Reshaping a minibinder against a cyanobacterial helix-turn-helix domain

A phenylalanine on one of the target's helices was the most distinctive residue of this site, lying with two leucines and a glutamate beside a set of valine-rich strands. The target was a helix-turn-helix domain protein from Cyanophyceae, possibly just one domain of it, and the binder was a helical protein of 86 residues. All structures and binding effects here were computed, and none was tested by experiment.

Target sequence: MGYVRLKIRELAEQRGWTLKDVANRSGVNYNTVRSYVQRGALNTVDLSAVFKIAQAFEVTLEELVEVVED

Starting binder sequence: LPSLSPSARRIIRQVRILAIIAAYEYRATGSTDVVERVLRILRDYRRENPEAAEEIERMIEAARRFLARPSPESQEAFLRFLRENQ

Modelled complex:
Amino acid sequence: MGYVRLKIRELAEQRGWTLKDVANRSGVNYNTVRSYVQRGALNTVDLSAVFKIAQAFEVTLEELVEVVED
Amino acid sequence: LPSLSPSARRIIRQVRILAIIAAYEYRATGSTDVVERVLRILRDYRRENPEAAEEIERMIEAARRFLARPSPESQEAFLRFLRENQ
Repeated sequence: MGYVRLKIRELAEQRGWTLKDVANRSGVNYNTVRSYVQRGALNTVDLSAVFKIAQAFEVTLEELVEVVED
Repeated sequence: LPSLSPSARRIIRQVRILAIIAAYEYRATGSTDVVERVLRILRDYRRENPEAAEEIERMIEAARRFLARPSPESQEAFLRFLRENQ
């Protein structure tokens, strides 16, 4: 079964950022950022948060979002 | 899609990912709320990006087709459309 996840940890590691840095730079609440990292599959997502995180990393949604297929 | 600018291609790829997210939210929750929200976003993008409007309109039509009869089968058809039109 396929699912969607956000590559936040990978992108943050590439930049030397902590998850707190991601939250501060994106304006997304730290607990939300941490939750997205800790969950593999997204069941519910705040689209505004996804856009803000992509903007903070300066990546497209294709670079942030991993579509995992089975 | 040989004539689309790089900017239009980026817009199309971005909105396609939004639609994919919405389709997976339906699979996970049984709710069409995120697809309906993405439809509103697609309409805004279509209005603001005339070069990409034809491709965005195709995504809008696919989303509407899914919303007319939401089911695991129509969700799979929606995902197939989105993934094959990259």

At the start, the binder's first helix supplied most of the interface, running from the target's F51, L61 and E62 across V65 and V67 to its N-terminal residues. Each trial mutated the best design so far, the incumbent, and was compared with it. Mutations always refer to the binder.

Trial 1 combined A28R and V34I, and predicted binding was weaker. A28, on the first helix, had rested against the target's loop residue N43, while V34, on the second, had grazed the target's L47. Both replacements were larger and may have crowded the interface, but the complex could not be modeled reliably and neither could be singled out.

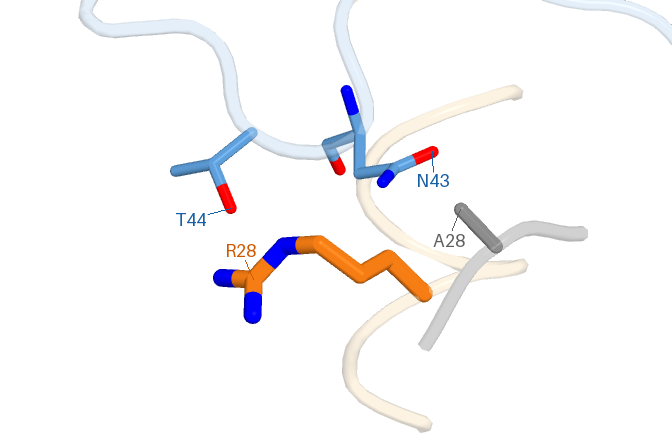
A28R near the target's N43 and T44, with the old side chain gray, the new one orange and target residues blue, as in all close-ups. Dashes in these pictures mark polar contacts in a single prediction; the discussion ignores those that don't recur across predictions.

Trial 2, R13L with Y24W, was also predicted to bind more weakly. R13 had formed a salt bridge with the target's E62, and Y24 had lain against its G2, Y3 and V4. Leucine cannot pair with a carboxylate, and tryptophan needs more room than tyrosine. Either could have mattered, though no dependable binding geometry emerged.

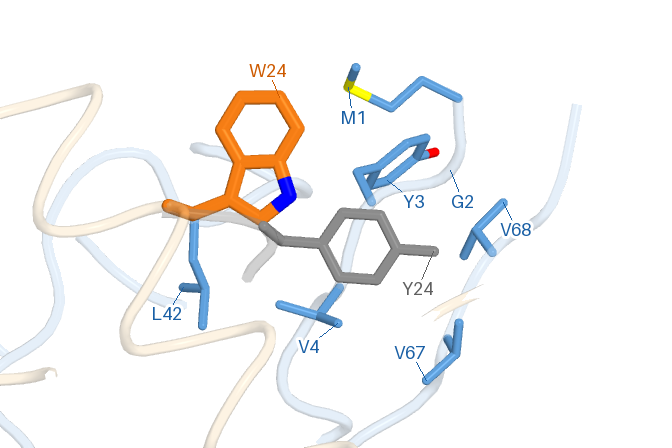
Y24W among the target's M1, G2, Y3, V4 and V67.

In trial 3, R37E gave a better predicted binder and became the incumbent. On the second helix, arginine had only brushed the target's L47, whereas glutamate settled against it. A leucine offers no charge to pair with, so the gain may have come from a better fit of the shorter side chain or from removing the arginine's positive charge.

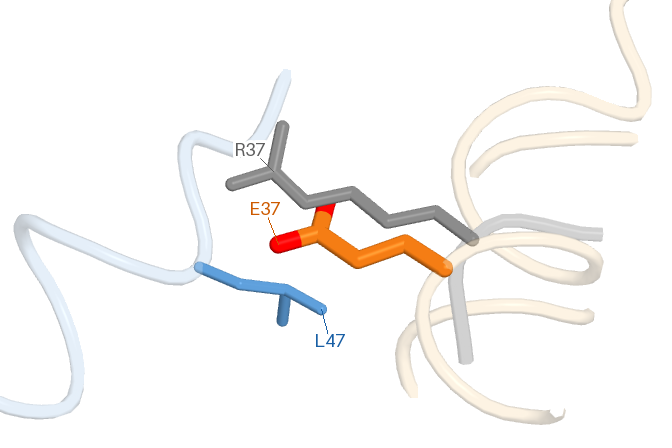
R37E beside the target's L47.

Trial 4 introduced Q14H and R27F, and the design was predicted to bind worse. Both positions on the first helix kept their target partners, L61 for residue 14 and M1 for residue 27. The rings found nothing new to touch, and the contacts did not explain the decline.

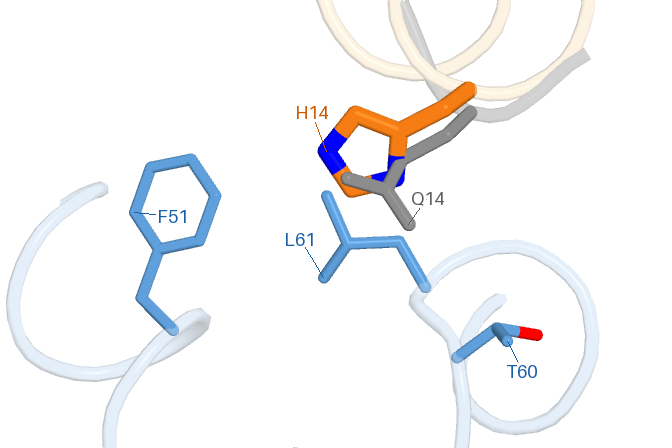
Q14H with the target's F51, T60 and L61.

With I20Y and V34W in trial 5, predicted binding was far weaker. In the incumbent, I20 met the target's strand residue V67, and V34 sat against its V45 and L47. The mutant had no trustworthy placement on the target. Large aromatics probably overfilled at least one of these spaces, each previously occupied by a compact branched side chain.

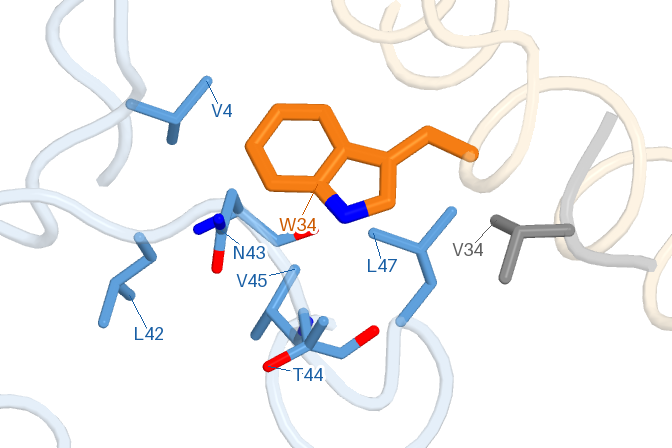
V34W near the target's T44, V45 and L47.

Trial 6 paired Y24R with E37D and produced a much poorer predicted binder. The tyrosine ring that had covered the target's G2, Y3 and V4 gave way to a flexible cation, and the acid beside the target's L47 lost a methylene group. Both changes plausibly reduced nonpolar contact, but the modeled complex was too uncertain to show this.

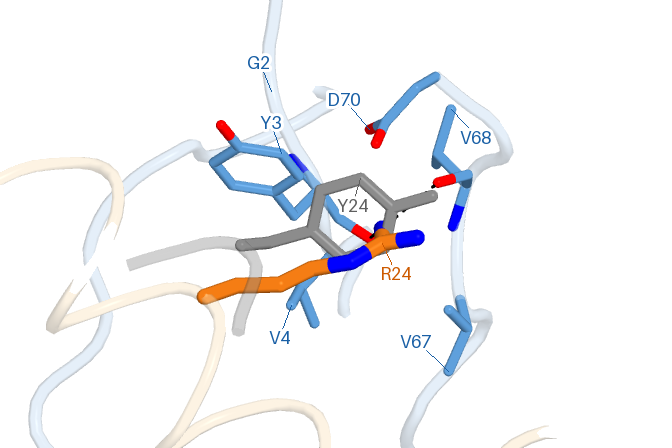
Y24R with the target's G2, Y3, V4, V67 and V68.

E25L, alone in trial 7, was predicted to bind more weakly. The binder's E25 had touched the target's T44 and V45 and made a hydrogen bond to the V45 backbone. Leucine spread more widely, from the target's L42 through V45, but could not make that bond, and the binder's I21 lost contact with V45. Extra nonpolar surface was apparently poor compensation along this partly polar loop.

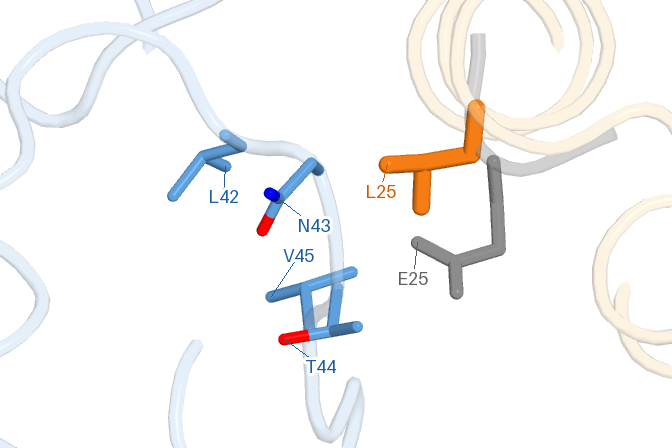
E25L along the target's L42, N43, T44 and V45.

Trial 8 made Q14K and R27Y, and predicted binding was again weaker. Lysine stayed against the target's L61 and tyrosine against its M1, which the binder's Y24 now reached as well. With old partners kept and another gained, the contacts left the result unexplained. As in trial 4, an aromatic at position 27 was confounded with a change at position 14.

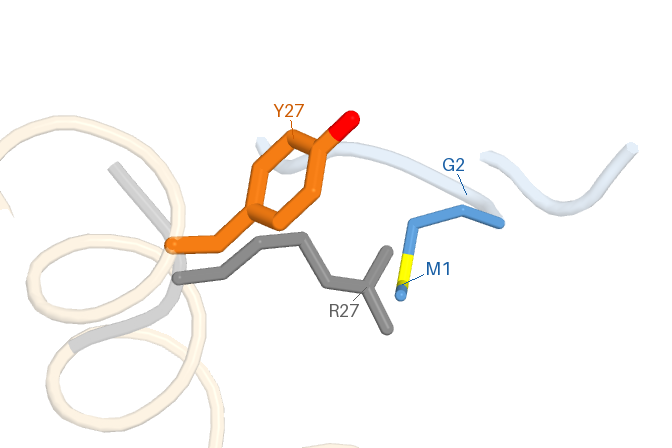
R27Y next to the target's M1 and G2.

In trial 9, V34A by itself made the design a far poorer predicted binder. Trimming the valine removed the methyl groups available to meet the target's V45 and L47, and the binder could no longer be placed with confidence. That suggested valine supplied needed packing, whether against the target or within the binder. The larger isoleucine and tryptophan had also accompanied declines, though only in pairs.

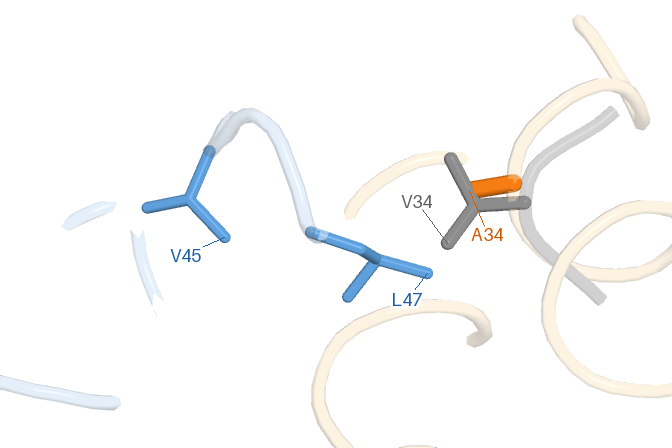
V34A facing the target's V45 and L47.

Trial 10 brought Q14D and L18M together, and predicted binding was far stronger. Glutamine had simply leaned on the target's L61. Aspartate also reached T60 and formed hydrogen bonds to the backbone of L61 and E62, a job suited to a short carboxylate that can accept bonds from exposed amides near the start of a helix. Methionine kept leucine's partners, the target's F51 and L61.

Elsewhere, the binder's I21 gained the target's L47 and let go of V65, while E25 lost both its contact and its hydrogen bond with V45. The aspartate's bonds were the most visible explanation for the gain, but neither mutation was tested alone. Both passed into the incumbent.

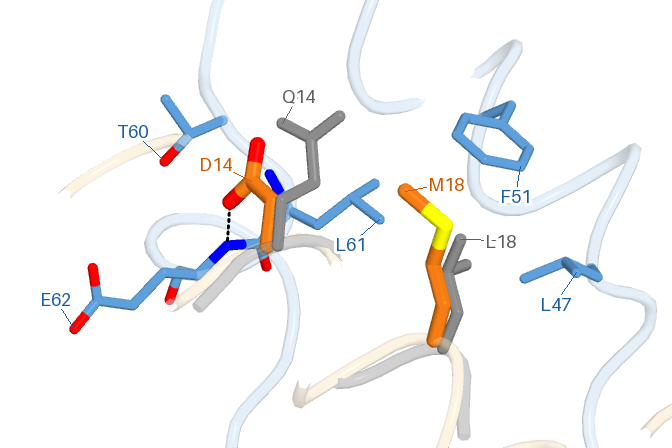
L18M and Q14D with the target's L47, F51, T60, L61 and E62.

The mutations of trial 11, E25H and Y45W, gave a design predicted to bind more tightly, and both were carried forward. On the binder's second helix, Y45 had scarcely reached the target's F51, whereas the broader tryptophan ring made firm contact. Histidine only skimmed the target's N43 and T44, where glutamate had rested on T44. The binder's E37 regained contact with L47, while its R83 lost a salt bridge to the target's E69. Better coverage of F51 seemed the likelier cause, though the pair was never separated.

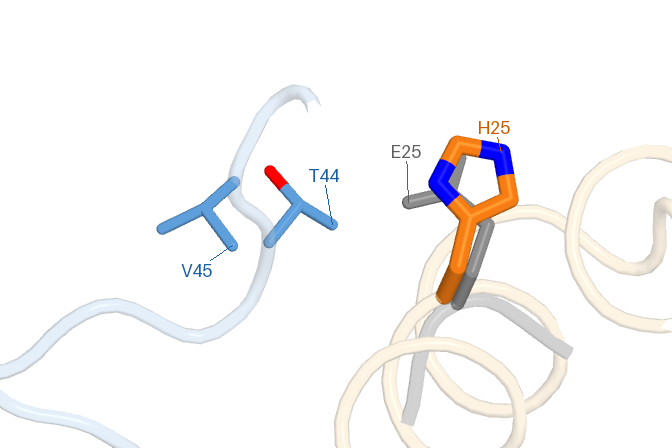
E25H by the target's T44 and V45.

Trial 12 tested I41M, which was predicted to bind worse. Methionine, like isoleucine, reached the target's F51 from the second helix, but the binder's D14 lost touch with the target's T60, and E37 with L47. The stiffer, branched isoleucine may have held the surrounding interface in better register.

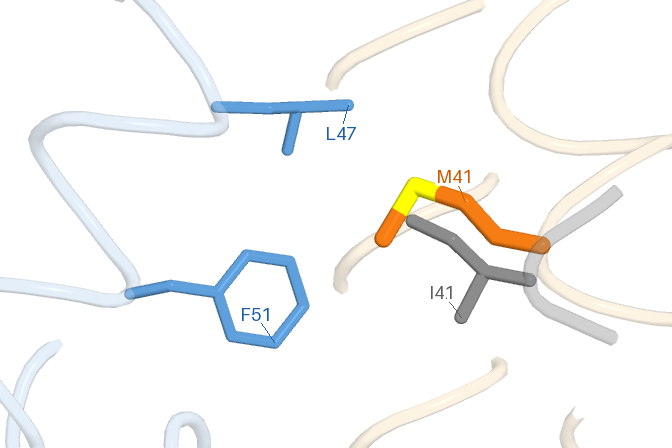
I41M close to the target's L47 and F51.

For I17V with A28N, in trial 13, predicted binding was much weaker. Valine retained isoleucine's target partners, L61, E62 and V65, and asparagine met the target's N43 where alanine had been grazing T44. The binder even gained contacts from I21 to V65 and V34 to L47, and recovered the R83 salt bridge to E69. These additions did not account for the decline, although valine might have filled the same space less completely.

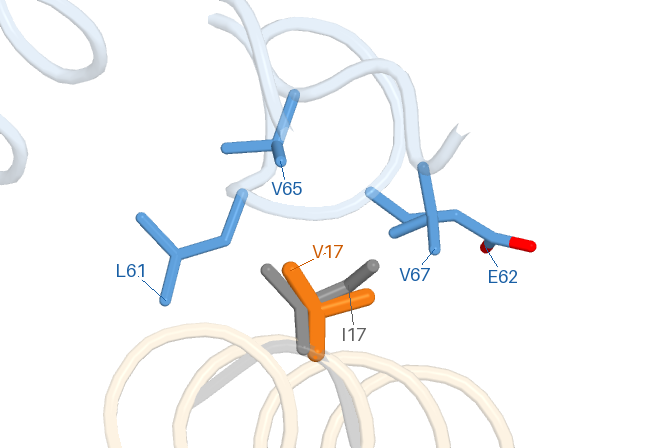
I17V against the target's L61, E62, V65 and V67.

Trial 14 isolated A28N, and it was a poorer predicted binder than the incumbent. Asparagine again lay against the target's N43, and the binder's V34 reached L47, but D14 slipped from T60 and I41 from F51. A larger residue at this end of the first helix may have shifted the binder. The decline was milder than in trial 13, implying that I17V had carried a cost of its own there.

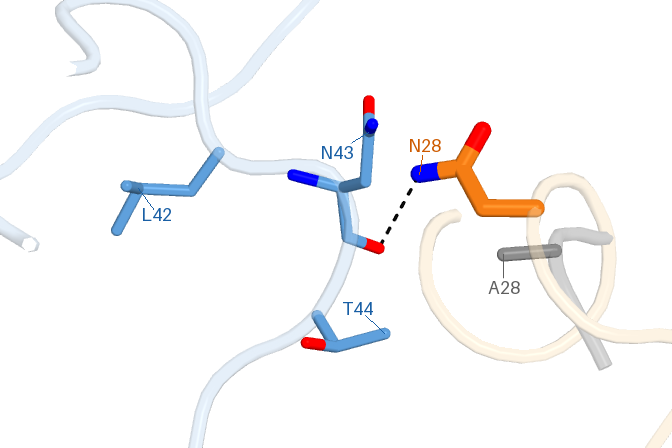
A28N near the target's L42, N43 and T44.

Trial 15, R27Y with L42A, was predicted to bind more weakly. Tyrosine kept contact with the target's M1 but lacked the hydrogen bond that arginine now made to the G2 backbone. Added contacts, from the binder's R10 to T60 and from its Y24 and L79 to M1, evidently did not compensate. Position 42 of the binder had no lasting target contact before or after, so any effect of L42A was probably indirect, perhaps through packing between helices.

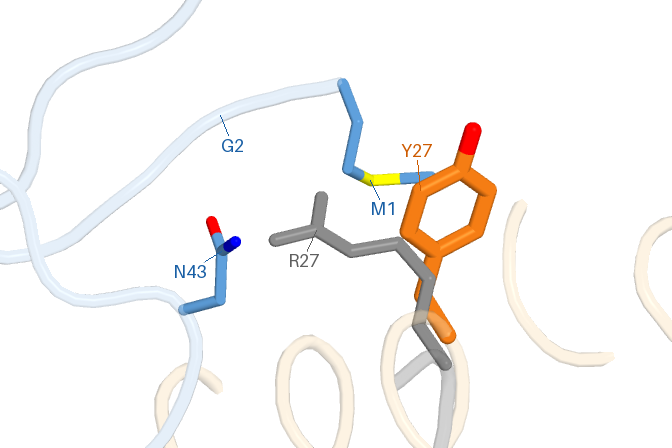
R27Y with the target's M1, G2 and N43.

E37H, in trial 16, left predicted binding essentially unchanged, and the incumbent stayed. Histidine did not maintain glutamate's contact with the target's L47, while the salt bridge from the binder's R83 to E69 returned. Neither an acid at position 37 nor its contact seemed essential here, so trial 3 may have owed more to losing arginine than to gaining glutamate.

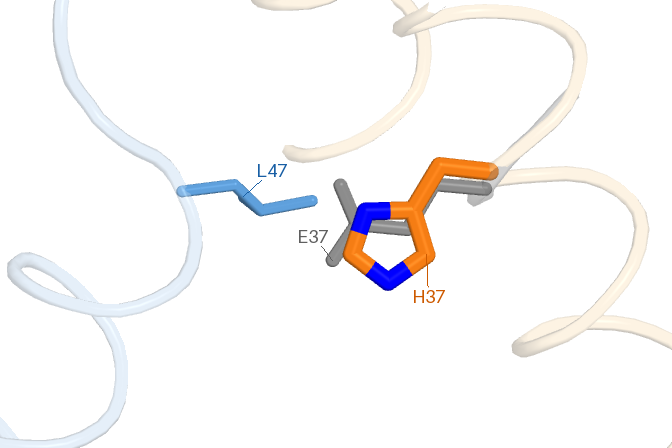
E37H alongside the target's L47.

Trial 17 combined M18F and A28N, and the design was predicted to bind far worse. Phenylalanine added the target's L47 to methionine's partners, F51 and L61, and asparagine formed a hydrogen bond to the target's L42 backbone. The side gains of trial 13 reappeared. However, the binder's R13 lost its packing against E62, and D14 lost both T60 and its bond to the E62 backbone. Since A28N alone had cost less, the rigid ring probably added to the damage by displacing this part of the helix.

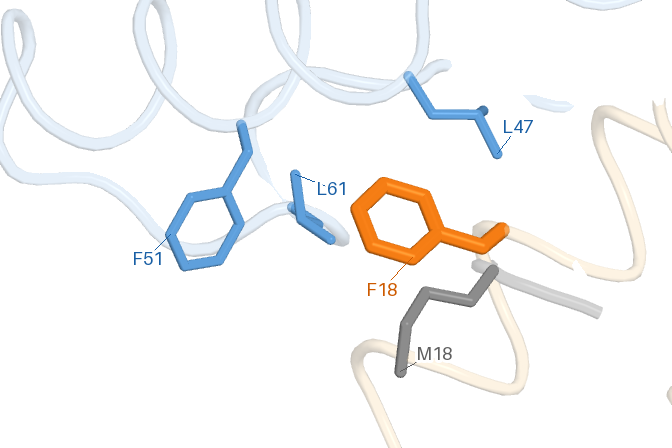
M18F among the target's L47, F51 and L61.

The best design overall came from trial 11 and carried Q14D, L18M, E25H, R37E and Y45W. It had a confidently modeled interface and was predicted to bind far more tightly than the starting design.

Final binder sequence: LPSLSPSARRIIRDVRIMAIIAAYHYRATGSTDVVEEVLRILRDWRRENPEAAEEIERMIEAARRFLARPSPESQEAFLRFLRENQ

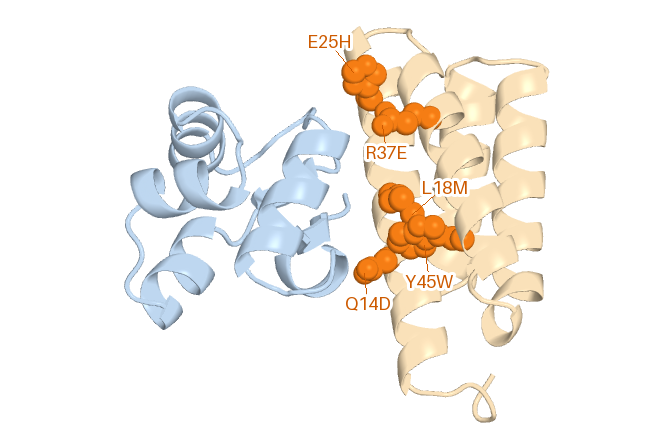
The whole final complex, with the target pale blue, the binder pale orange and side chains that differ from the start as orange spheres.

Taken together, the predictions favored a closely fitted nonpolar surface with polar anchors at its edges. The target's F51 was covered by the binder's M18, I41 and W45, and its L61 by I17 and M18. The binder's I21 met V45 and L47, I20 met V67, and Y24 lay across G2, Y3 and V4. The favored anchors were a short acid at binder position 14 for the backbone of L61 and E62, and arginines at 13 for E62, at 16 for E69 and at 27 for the G2 backbone. Several of these preferences rested on paired mutations, and R16 and I21 were never varied.

The predictions also favored keeping valine at binder position 34, isoleucine at 17 and 41, and alanine at 28, with glutamate or histidine at 37. They argued against leucine at 25 and, less directly, against aromatic rings at 18, 20, 27 and 34. Touching more of this target often came with weaker predicted binding, notably when the additions disturbed the contacts around its F51, T60 and E62.